User: The target is the DUF4806 domain-containing protein from Allacma fusca.

Target sequence: MEHRPNAIMDVDADDIDFELLPFNNENDLRIFAEKLASDKALRYKTVQRFESFGGRKLSLQVGAILSDLLTDELAKTFSWLGQRGNANFSQLRLQKPIYAAAKRTAKEAGVVTQIQVKEAIENWLRHARDRIEAKKKKR

Starting nanobody: DVQLQASGGGSVQAGGSLRLSCVASQNINGAFSMGWYRQVPGSQRERVALIMSGSTKLAGSVEGRFTISRDNAKNSIYLQMNNLKPEDSAVYYCRAKFDDDYWGQGTQVTVSS

Structure prediction before any mutation:
């Protein structure tokens, strides 16, 4: 039995895991986040992807990661704890893989804390409407 | 282990249609994602279509011609292929990602000029 039938599995697995990004609906984002909690291989690949965005500042890396994960139209429906009838972003626990990636990026450059990551996420969510409006002005 | 059974392939004239089916041996609600891939001998396998709970994505070469759908009650996904072209000829494989990846045995699609 040749190994050819299985030769493409690693390449396809990497592609399929991220091909649907960014998510434009809460249900698919939630499913992805839940899978990260239970699937070690997906979690490892996701942290590697997030690390690859890098950046000069934590806030820029976090913003790039979140823009990769969800559209601004979806982002505007979230707040950190679900204030004002928004969906609760913190319940997705996406701050964990983001923090893991940010620590790997900052390995020799400095210290990253969980509070800094939370604040970067919260700020990015808070300005989703501003980013949507900025795109309209750049038409 | 999850078994995937692909079917619906065959020979058609260019411009024709086919519908591929992939039936899973267990509830596909547990799958993270599912999709269709195709391979021509001597080439790398390419992704044709992906589906999660509601979101789908098609390869650019088939967008507007193919549609992927999911029927949880029948534990199945489908690939509706319209306006088929000779370059669509390939073995089509279905895939389901649960905790592990599972692949179907493939079904041949041949499109004649």
């Amino acid at each position: 039995m040749e190994h050819r039938p299985n030769a493409i599995m690693d390449v396809d697995a990497d592609d399929i895991d991220f091909e649907l990004l960014p998510f434009n609906n809460e249900n698919d984002l939630r499913i992805f986040a839940e899978k990260l909690a239970s699937d070690k291989a997906l979690r490892y690949k996701t942290v590697q992807r997030f690390e690859s965005f890098g950046g000069r500042k934590l806030s820029l890396q976090v913003g790039a990661i979140l823009s990769d994960l969800l559209t601004d139209e979806l982002a505007k429906t979230f707040s950190w704890l679900g204030q004002r009838g928004n969906a609760n972003f913190s319940q997705l626990r996406l701050q964990k893989p983001i923090y893991a990636a940010a620590k790997r990026t900052a390995k020799e450059a400095g210290v990253v804390t969980q509070i800094q990551v939370k604040e970067a996420i919260e700020n990015w969510l808070r300005h989703a409407r501003d980013r949507i409006e900025a795109k309209k002005k750049k038409r | 282990d999850v078994q995937l059974q692909a079917s619906g392939g065959g020979s058609v004239q260019a411009g024709g249609s086919l519908r591929l089916s992939c039936v899973a041996s267990q509830n596909i609600n547990g799958a993270f994602s599912m999709g269709w891939y195709r391979q021509v001998p001597g080439s790398q396998r390419e992704r044709v279509a992906l589906i999660m709970s509601g979101s789908t994505k098609l390869a650019g070469s088939v967008e507007g011609r193919f549609t992927i759908s999911r029927d949880n009650a029948k534990n199945s996904i489908y690939l509706q292929m319209n306006n088929l072209k000779p370059e669509d000829s390939a073995v089509y494989y279905c895939r389901a990602k649960f905790d592990d990846d599972y692949w179907g045995q493939g079904t041949q699609v041949t499109v004649s000029s």

Expert: Every structure and outcome here is a model's prediction, and none is an experimental measurement.

User: What happens on changing the binder's leucine 50 to phenylalanine, numbering sequentially along each chain?

Expert: Predicted affinity falls. Leu50, in CDR2, rests against the target's Ile16 and Glu19, whereas the phenylalanine version cannot be placed reliably on the target. A rigid ring may fit this spot less well than leucine's smaller branched chain. The starting nanobody remains the working design.

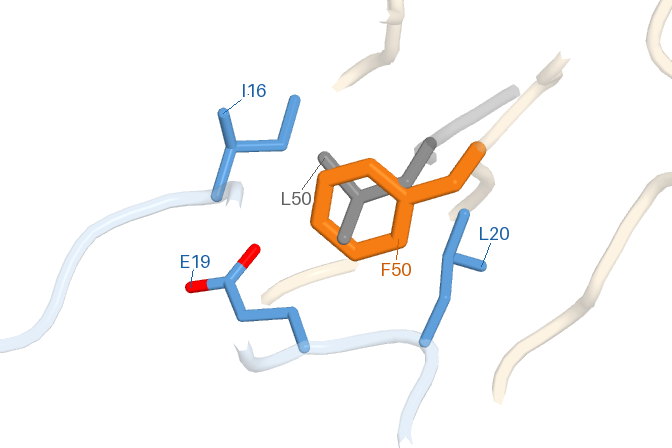
Leucine 50 to phenylalanine, with the old side chain gray, the new one orange, and target Ile16, Glu19 and Leu20 blue. Here and below, any dashes link polar atoms that lie close in one sampled model; the text follows the consensus of the predictions, so the two can differ.

User: What about the binder's phenylalanine 32 to tryptophan, in CDR1?

Expert: Predicted affinity is about level, and the change is not kept. The original ring lies against the target's helical residues Ile31, Phe32 and Lys35, while tryptophan meets target Asp17 and Phe32. Binder Lys97 also switches its salt bridge from target Asp39 to Asp17. The larger aromatic seems to trade contacts without a net gain.

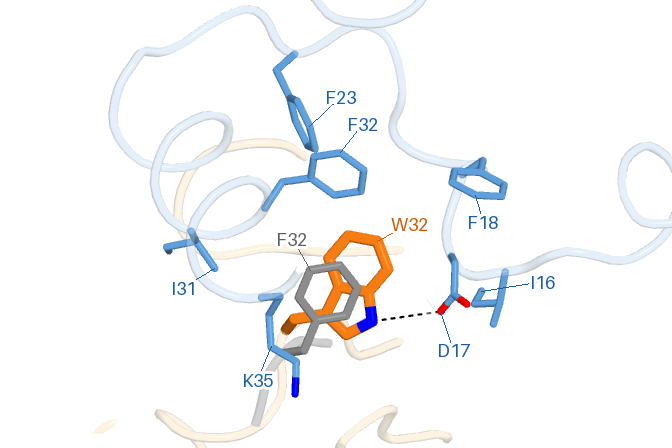
Phenylalanine 32 to tryptophan, beside target Asp17, Ile31, Phe32 and Lys35.

User: And serine 53 to glycine, in CDR2?

Expert: That is inferior by the score, so serine stays. Ser53 hydrogen-bonds to target Asn27 and Asp28, and with glycine the binding arrangement is uncertain. Losing the hydroxyl, loosening the loop, or both could be responsible.

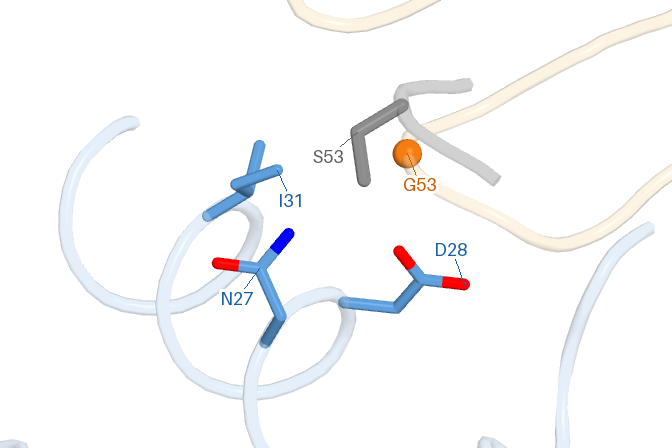
Serine 53 to glycine, near target Asn27, Asp28 and Ile31.

User: How does lysine 97 to asparagine fare together with aspartate 100 to arginine?

Expert: Predicted affinity rises, and both CDR3 changes enter the working design. Lys97's salt bridge to target Asp39 gives way to a hydrogen bond from Asn97 to target Lys35. Position 100 has no lasting contact before or after, and binder Leu50 gains contact with target Leu20. A neutral amide may suit the neighborhood of Lys35 better than another positive charge, but neither change can be credited alone.

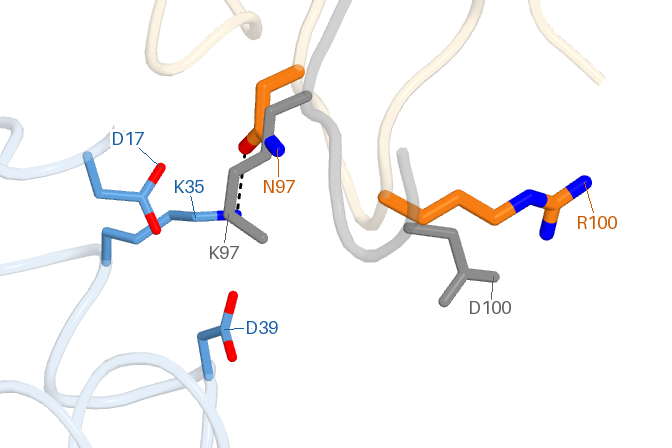
Lysine 97 to asparagine and aspartate 100 to arginine, with target Asp17, Lys35 and Asp39.

User: What does methionine 52 to leucine do?

Expert: It is computed to be strongly unfavorable. Met52, in CDR2, nestles among target Leu20, Phe23, Asp28 and Ile31, and leucine yields no dependable model of the complex. Both side chains are hydrophobic, so this largely nonpolar patch probably needs methionine's reach and flexibility.

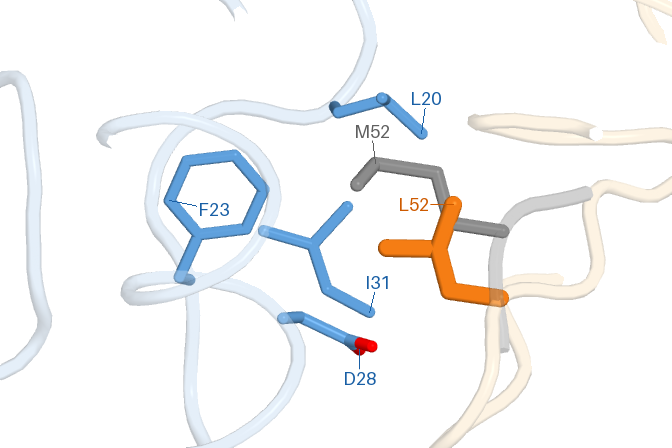
Methionine 52 to leucine, among target Leu20, Phe23, Asp28 and Ile31.

User: Suppose a round combines phenylalanine 32 to isoleucine with leucine 50 to glutamine?

Expert: Predicted affinity falls sharply. In the working design, binder Phe32 touches target Asp17, Ile31, Phe32 and Lys35, while Leu50 covers target Ile16, Glu19 and Leu20. The variant's placement is unresolved. Removing a ring and making a nonpolar contact polar could each hurt, and their effects cannot be separated.

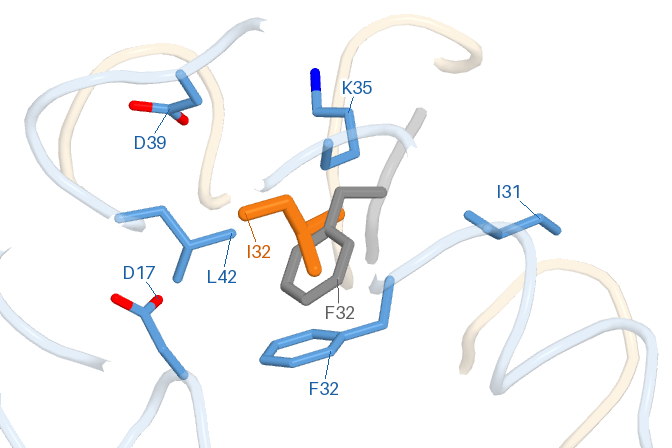
Phenylalanine 32 to isoleucine, facing target Asp17, Ile31, Phe32 and Lys35.

User: And phenylalanine 32 to tyrosine with isoleucine 51 to tyrosine?

Expert: The pair is far inferior by the score. One change adds a hydroxyl to the ring lying against the target's helical surface, and the other enlarges a CDR2 residue that only grazes target Leu20. No trustworthy arrangement emerges, so the contacts cannot show which is to blame.

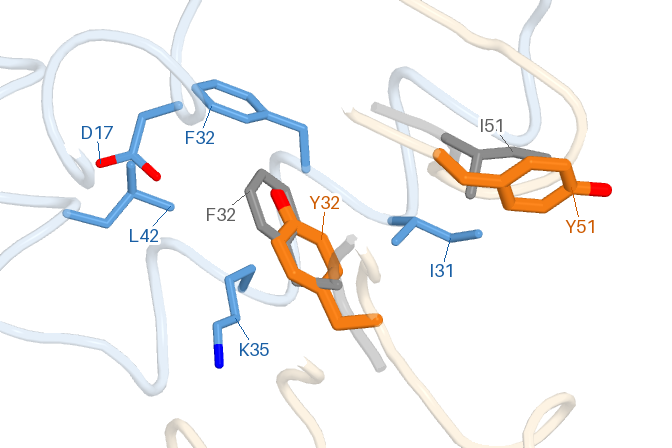
Phenylalanine 32 to tyrosine and isoleucine 51 to tyrosine, with target Ile31, Phe32 and Lys35.

User: What comes of threonine 56 to serine?

Expert: It is superior by the score and joins the working design. This CDR2 change removes a methyl group and keeps the hydroxyl. Either residue merely brushes target Leu20, so the contacts do not explain the gain.

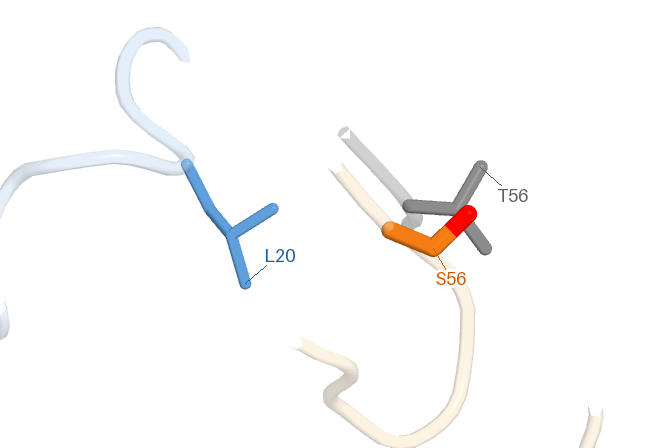
Threonine 56 to serine, near target Leu20.

User: How about leucine 50 to valine?

Expert: Predicted affinity falls, and leucine is retained. Valine still touches target Glu19 and Leu20 but no longer reaches Ile16, which also loses its contact with the binder's framework Arg47. Valine appears too short to span this patch.

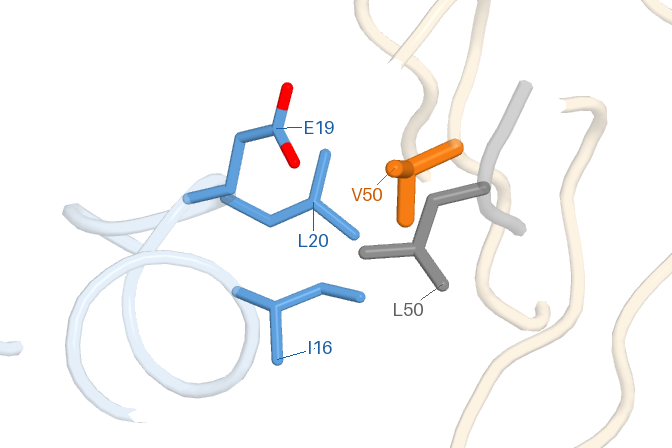
Leucine 50 to valine, against target Ile16, Glu19 and Leu20.

User: What is the result for serine 55 to asparagine, also in CDR2?

Expert: The change is computed to be unfavorable. Ser55 hydrogen-bonds to target Asn25 and Asp28. Asparagine keeps the Asn25 bond and adds bonds to the backbone of target Leu20 and Pro22, but holds Asp28 only through a backbone bond. The new contacts evidently bring no net benefit, though the reason is unclear.

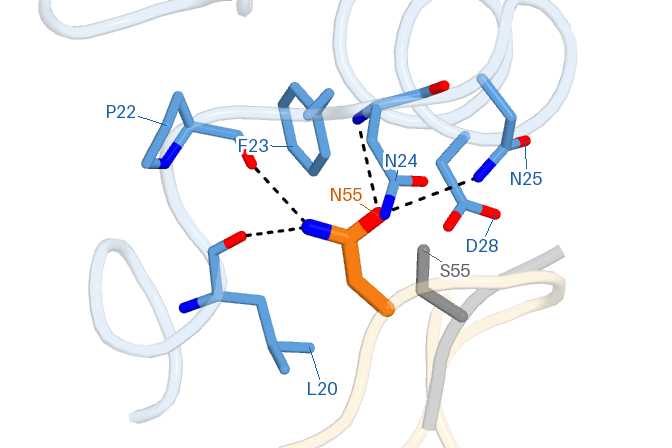
Serine 55 to asparagine, with target Leu20, Pro22, Asn25 and Asp28.

User: And aspartate 99 to serine, in CDR3?

Expert: This one is inferior by the score. Neither residue makes a persistent target contact here, so there is no direct explanation. Aspartate's negative charge might offer a longer-range attraction to target Lys35, its salt-bridge partner in the starting design.

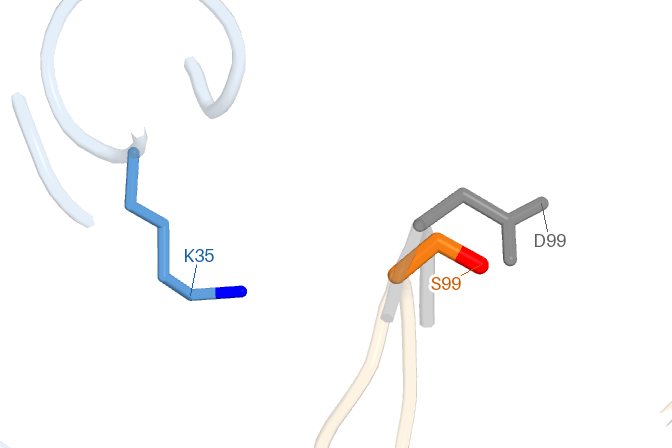
Aspartate 99 to serine, near target Lys35.

User: What happens with serine 33 to tryptophan, in CDR1?

Expert: Predicted affinity rises greatly, and Trp33 becomes part of the working design. Serine has no stable contact, whereas tryptophan lies against target Ile16 and hydrogen-bonds to Asp17. Its indole offers a broad nonpolar face and an NH donor, which plausibly suits a hydrophobic residue next to an acidic one. Binder Phe32 also exchanges target Ile31 for Leu42, and the bond to target Asn25 passes from binder Ser55 to the Gly54 backbone.

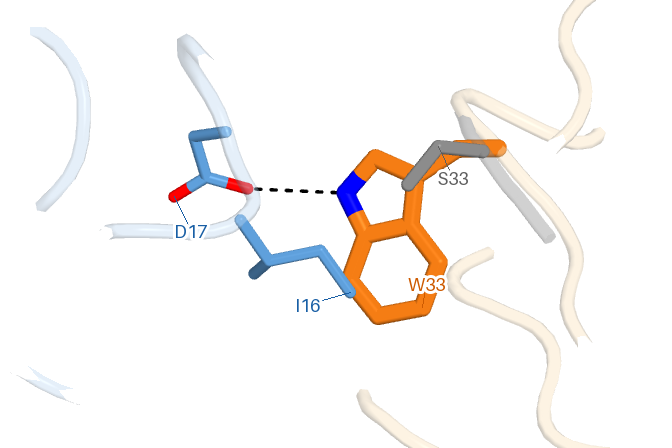
Serine 33 to tryptophan, beside target Ile16 and Asp17.

User: How does serine 55 to leucine compare?

Expert: It is roughly equal by the score, so Ser55 stays. Leucine gives up the side-chain bond to target Asp28, keeps the backbone one, and settles against target Leu20, Phe23 and Asn24. Binder Gly54 loses its bond to target Asn25. The added packing may offset the lost hydrogen bonding.

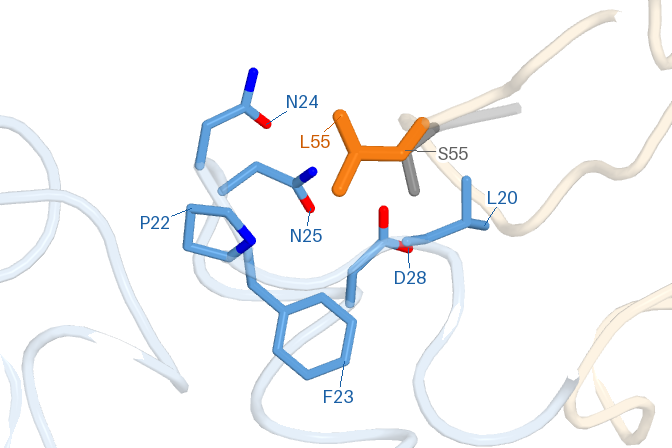
Serine 55 to leucine, among target Leu20, Phe23, Asn24 and Asp28.

User: What about serine 53 to glutamine plus glycine 54 to tyrosine?

Expert: Predicted affinity is essentially unchanged, and neither is adopted. Gln53 drops serine's bond to target Asn27 but touches Ile31. Tyr54 leans on target Asn25 and Asn27 in place of glycine's backbone bond to Asn25. Both positions keep their backbone bonds to target Asp28, which may be why the extra bulk is tolerated.

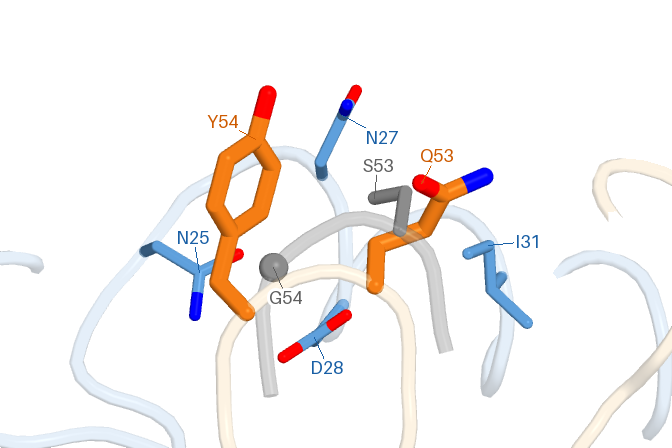
Serine 53 to glutamine and glycine 54 to tyrosine, with target Asn25, Asn27, Asp28 and Ile31.

User: What does the binder's phenylalanine 32 to glutamate do?

Expert: It is computed to be highly unfavorable. The ring's contacts with target Asp17, Phe32 and Leu42 disappear, leaving only Lys35, with which glutamate forms a salt bridge. The binder shifts, making new framework contacts with target Met9 and Asp14, and its Trp33 loses the bond to target Asp17. A charge pair seems a poor substitute for aromatic packing here.

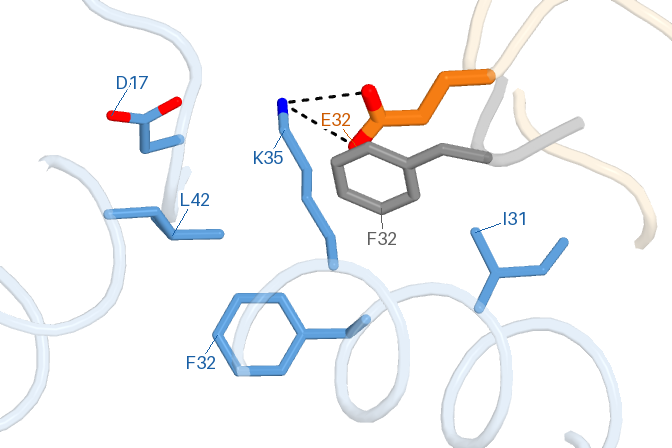
Phenylalanine 32 to glutamate, facing target Asp17, Phe32, Lys35 and Leu42.

User: And phenylalanine 32 to aspartate?

Expert: Predicted affinity again falls steeply. The shorter acid also pairs with target Lys35 and forfeits the ring's other contacts. Hydrogen bonds from binder Trp33 to target Asp17 and from binder Asn97 to target Lys35 vanish too. Besides losing nonpolar surface, either acid may repel the nearby Asp17.

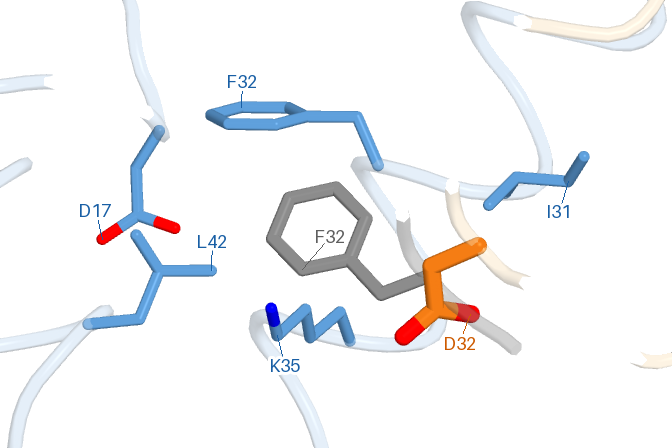
Phenylalanine 32 to aspartate, beside target Asp17, Phe32, Lys35 and Leu42.

User: How does a round of serine 53 to asparagine and glycine 54 to arginine turn out?

Expert: It is computed to be about neutral, leaving the working design as it is. Asn53 preserves serine's bonds to target Asn27 and Asp28 and adds contact with Ile31. Arg54 lies along target Asn25 and Asn27, keeping the backbone bond to Asp28 but not to Asn25. Its charge finds no salt-bridge partner.

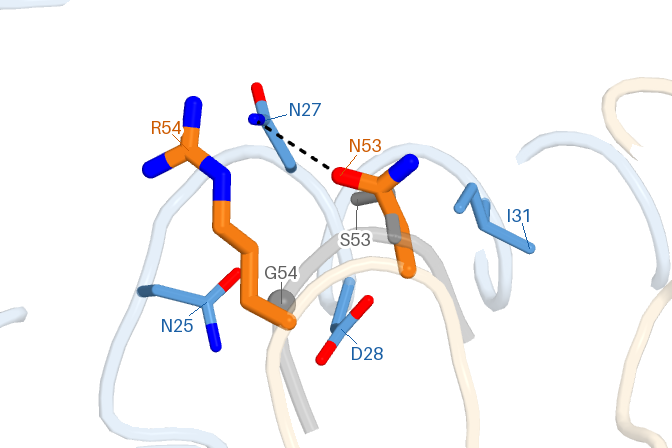
Serine 53 to asparagine and glycine 54 to arginine, with target Asn25, Asn27, Asp28 and Ile31.

User: What about leucine 50 to arginine with serine 55 to lysine?

Expert: The combination is far inferior by the score. Arg50 still touches target Ile16 and forms a salt bridge with Glu19, but leaves Leu20. Lys55 trades serine's bonds to target Asp28 for bonds to the backbone of Leu20, Leu21 and Pro22. Binder Met52 also loses target Ile31. Long charged side chains may disturb the fit of CDR2, though the share of each is unknown.

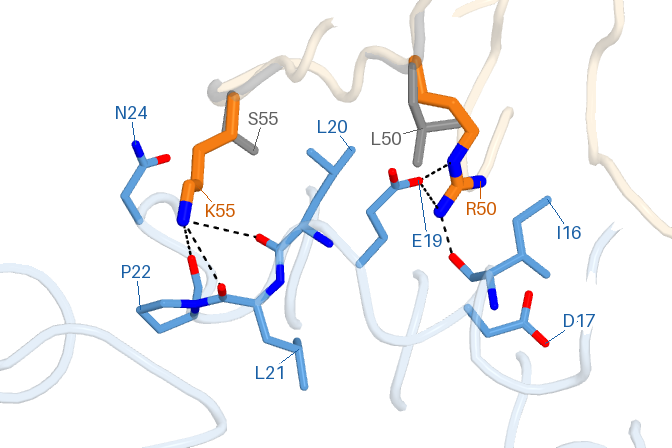
Leucine 50 to arginine and serine 55 to lysine, with the old binder overlaid on the new pose near target Ile16, Glu19, Leu20 and Pro22.

User: Which design is best overall?

Expert: It is the working design carrying serine 33 to tryptophan, threonine 56 to serine, lysine 97 to asparagine and aspartate 100 to arginine. It is far superior to the start by the score, and its interface is predicted with confidence.

Final sequence: DVQLQASGGGSVQAGGSLRLSCVASQNINGAFWMGWYRQVPGSQRERVALIMSGSSKLAGSVEGRFTISRDNAKNSIYLQMNNLKPEDSAVYYCRANFDRDYWGQGTQVTVSS

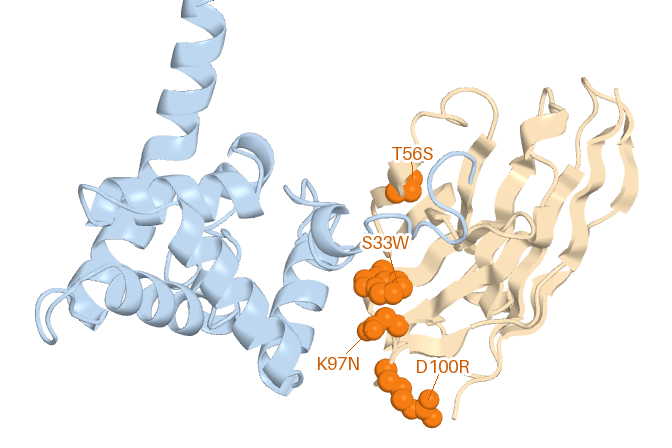
The whole final complex, with the target pale blue, the binder pale orange, and side chains that differ from the start as orange spheres.

User: So what does this target want from a binder?

Expert: The predictions favor well-fitted hydrophobic side chains edged by hydrogen bonds. In CDR1, that means phenylalanine at 32 against the target's helical surface, with tryptophan tolerated, and tryptophan at 33 for target Ile16 and Asp17. In CDR2, it means leucine at 50 across target Ile16, Glu19 and Leu20, and flexible methionine at 52 reaching target Phe23 and Ile31.

Binder positions 53 to 55 hold target Asp28 through backbone bonds and accept some larger side chains without benefit, while binder Arg47 and Lys57 pair with target Glu19. Asn97, bonded to target Lys35, is favored in company with Arg100. The binder's Ser56 and Asp99 are also preferred despite little direct contact.

The predictions argue against acids at 32, phenylalanine or valine at 50, leucine at 52, glycine at 53 and asparagine at 55, and against giving up close nonpolar packing to gain a salt bridge.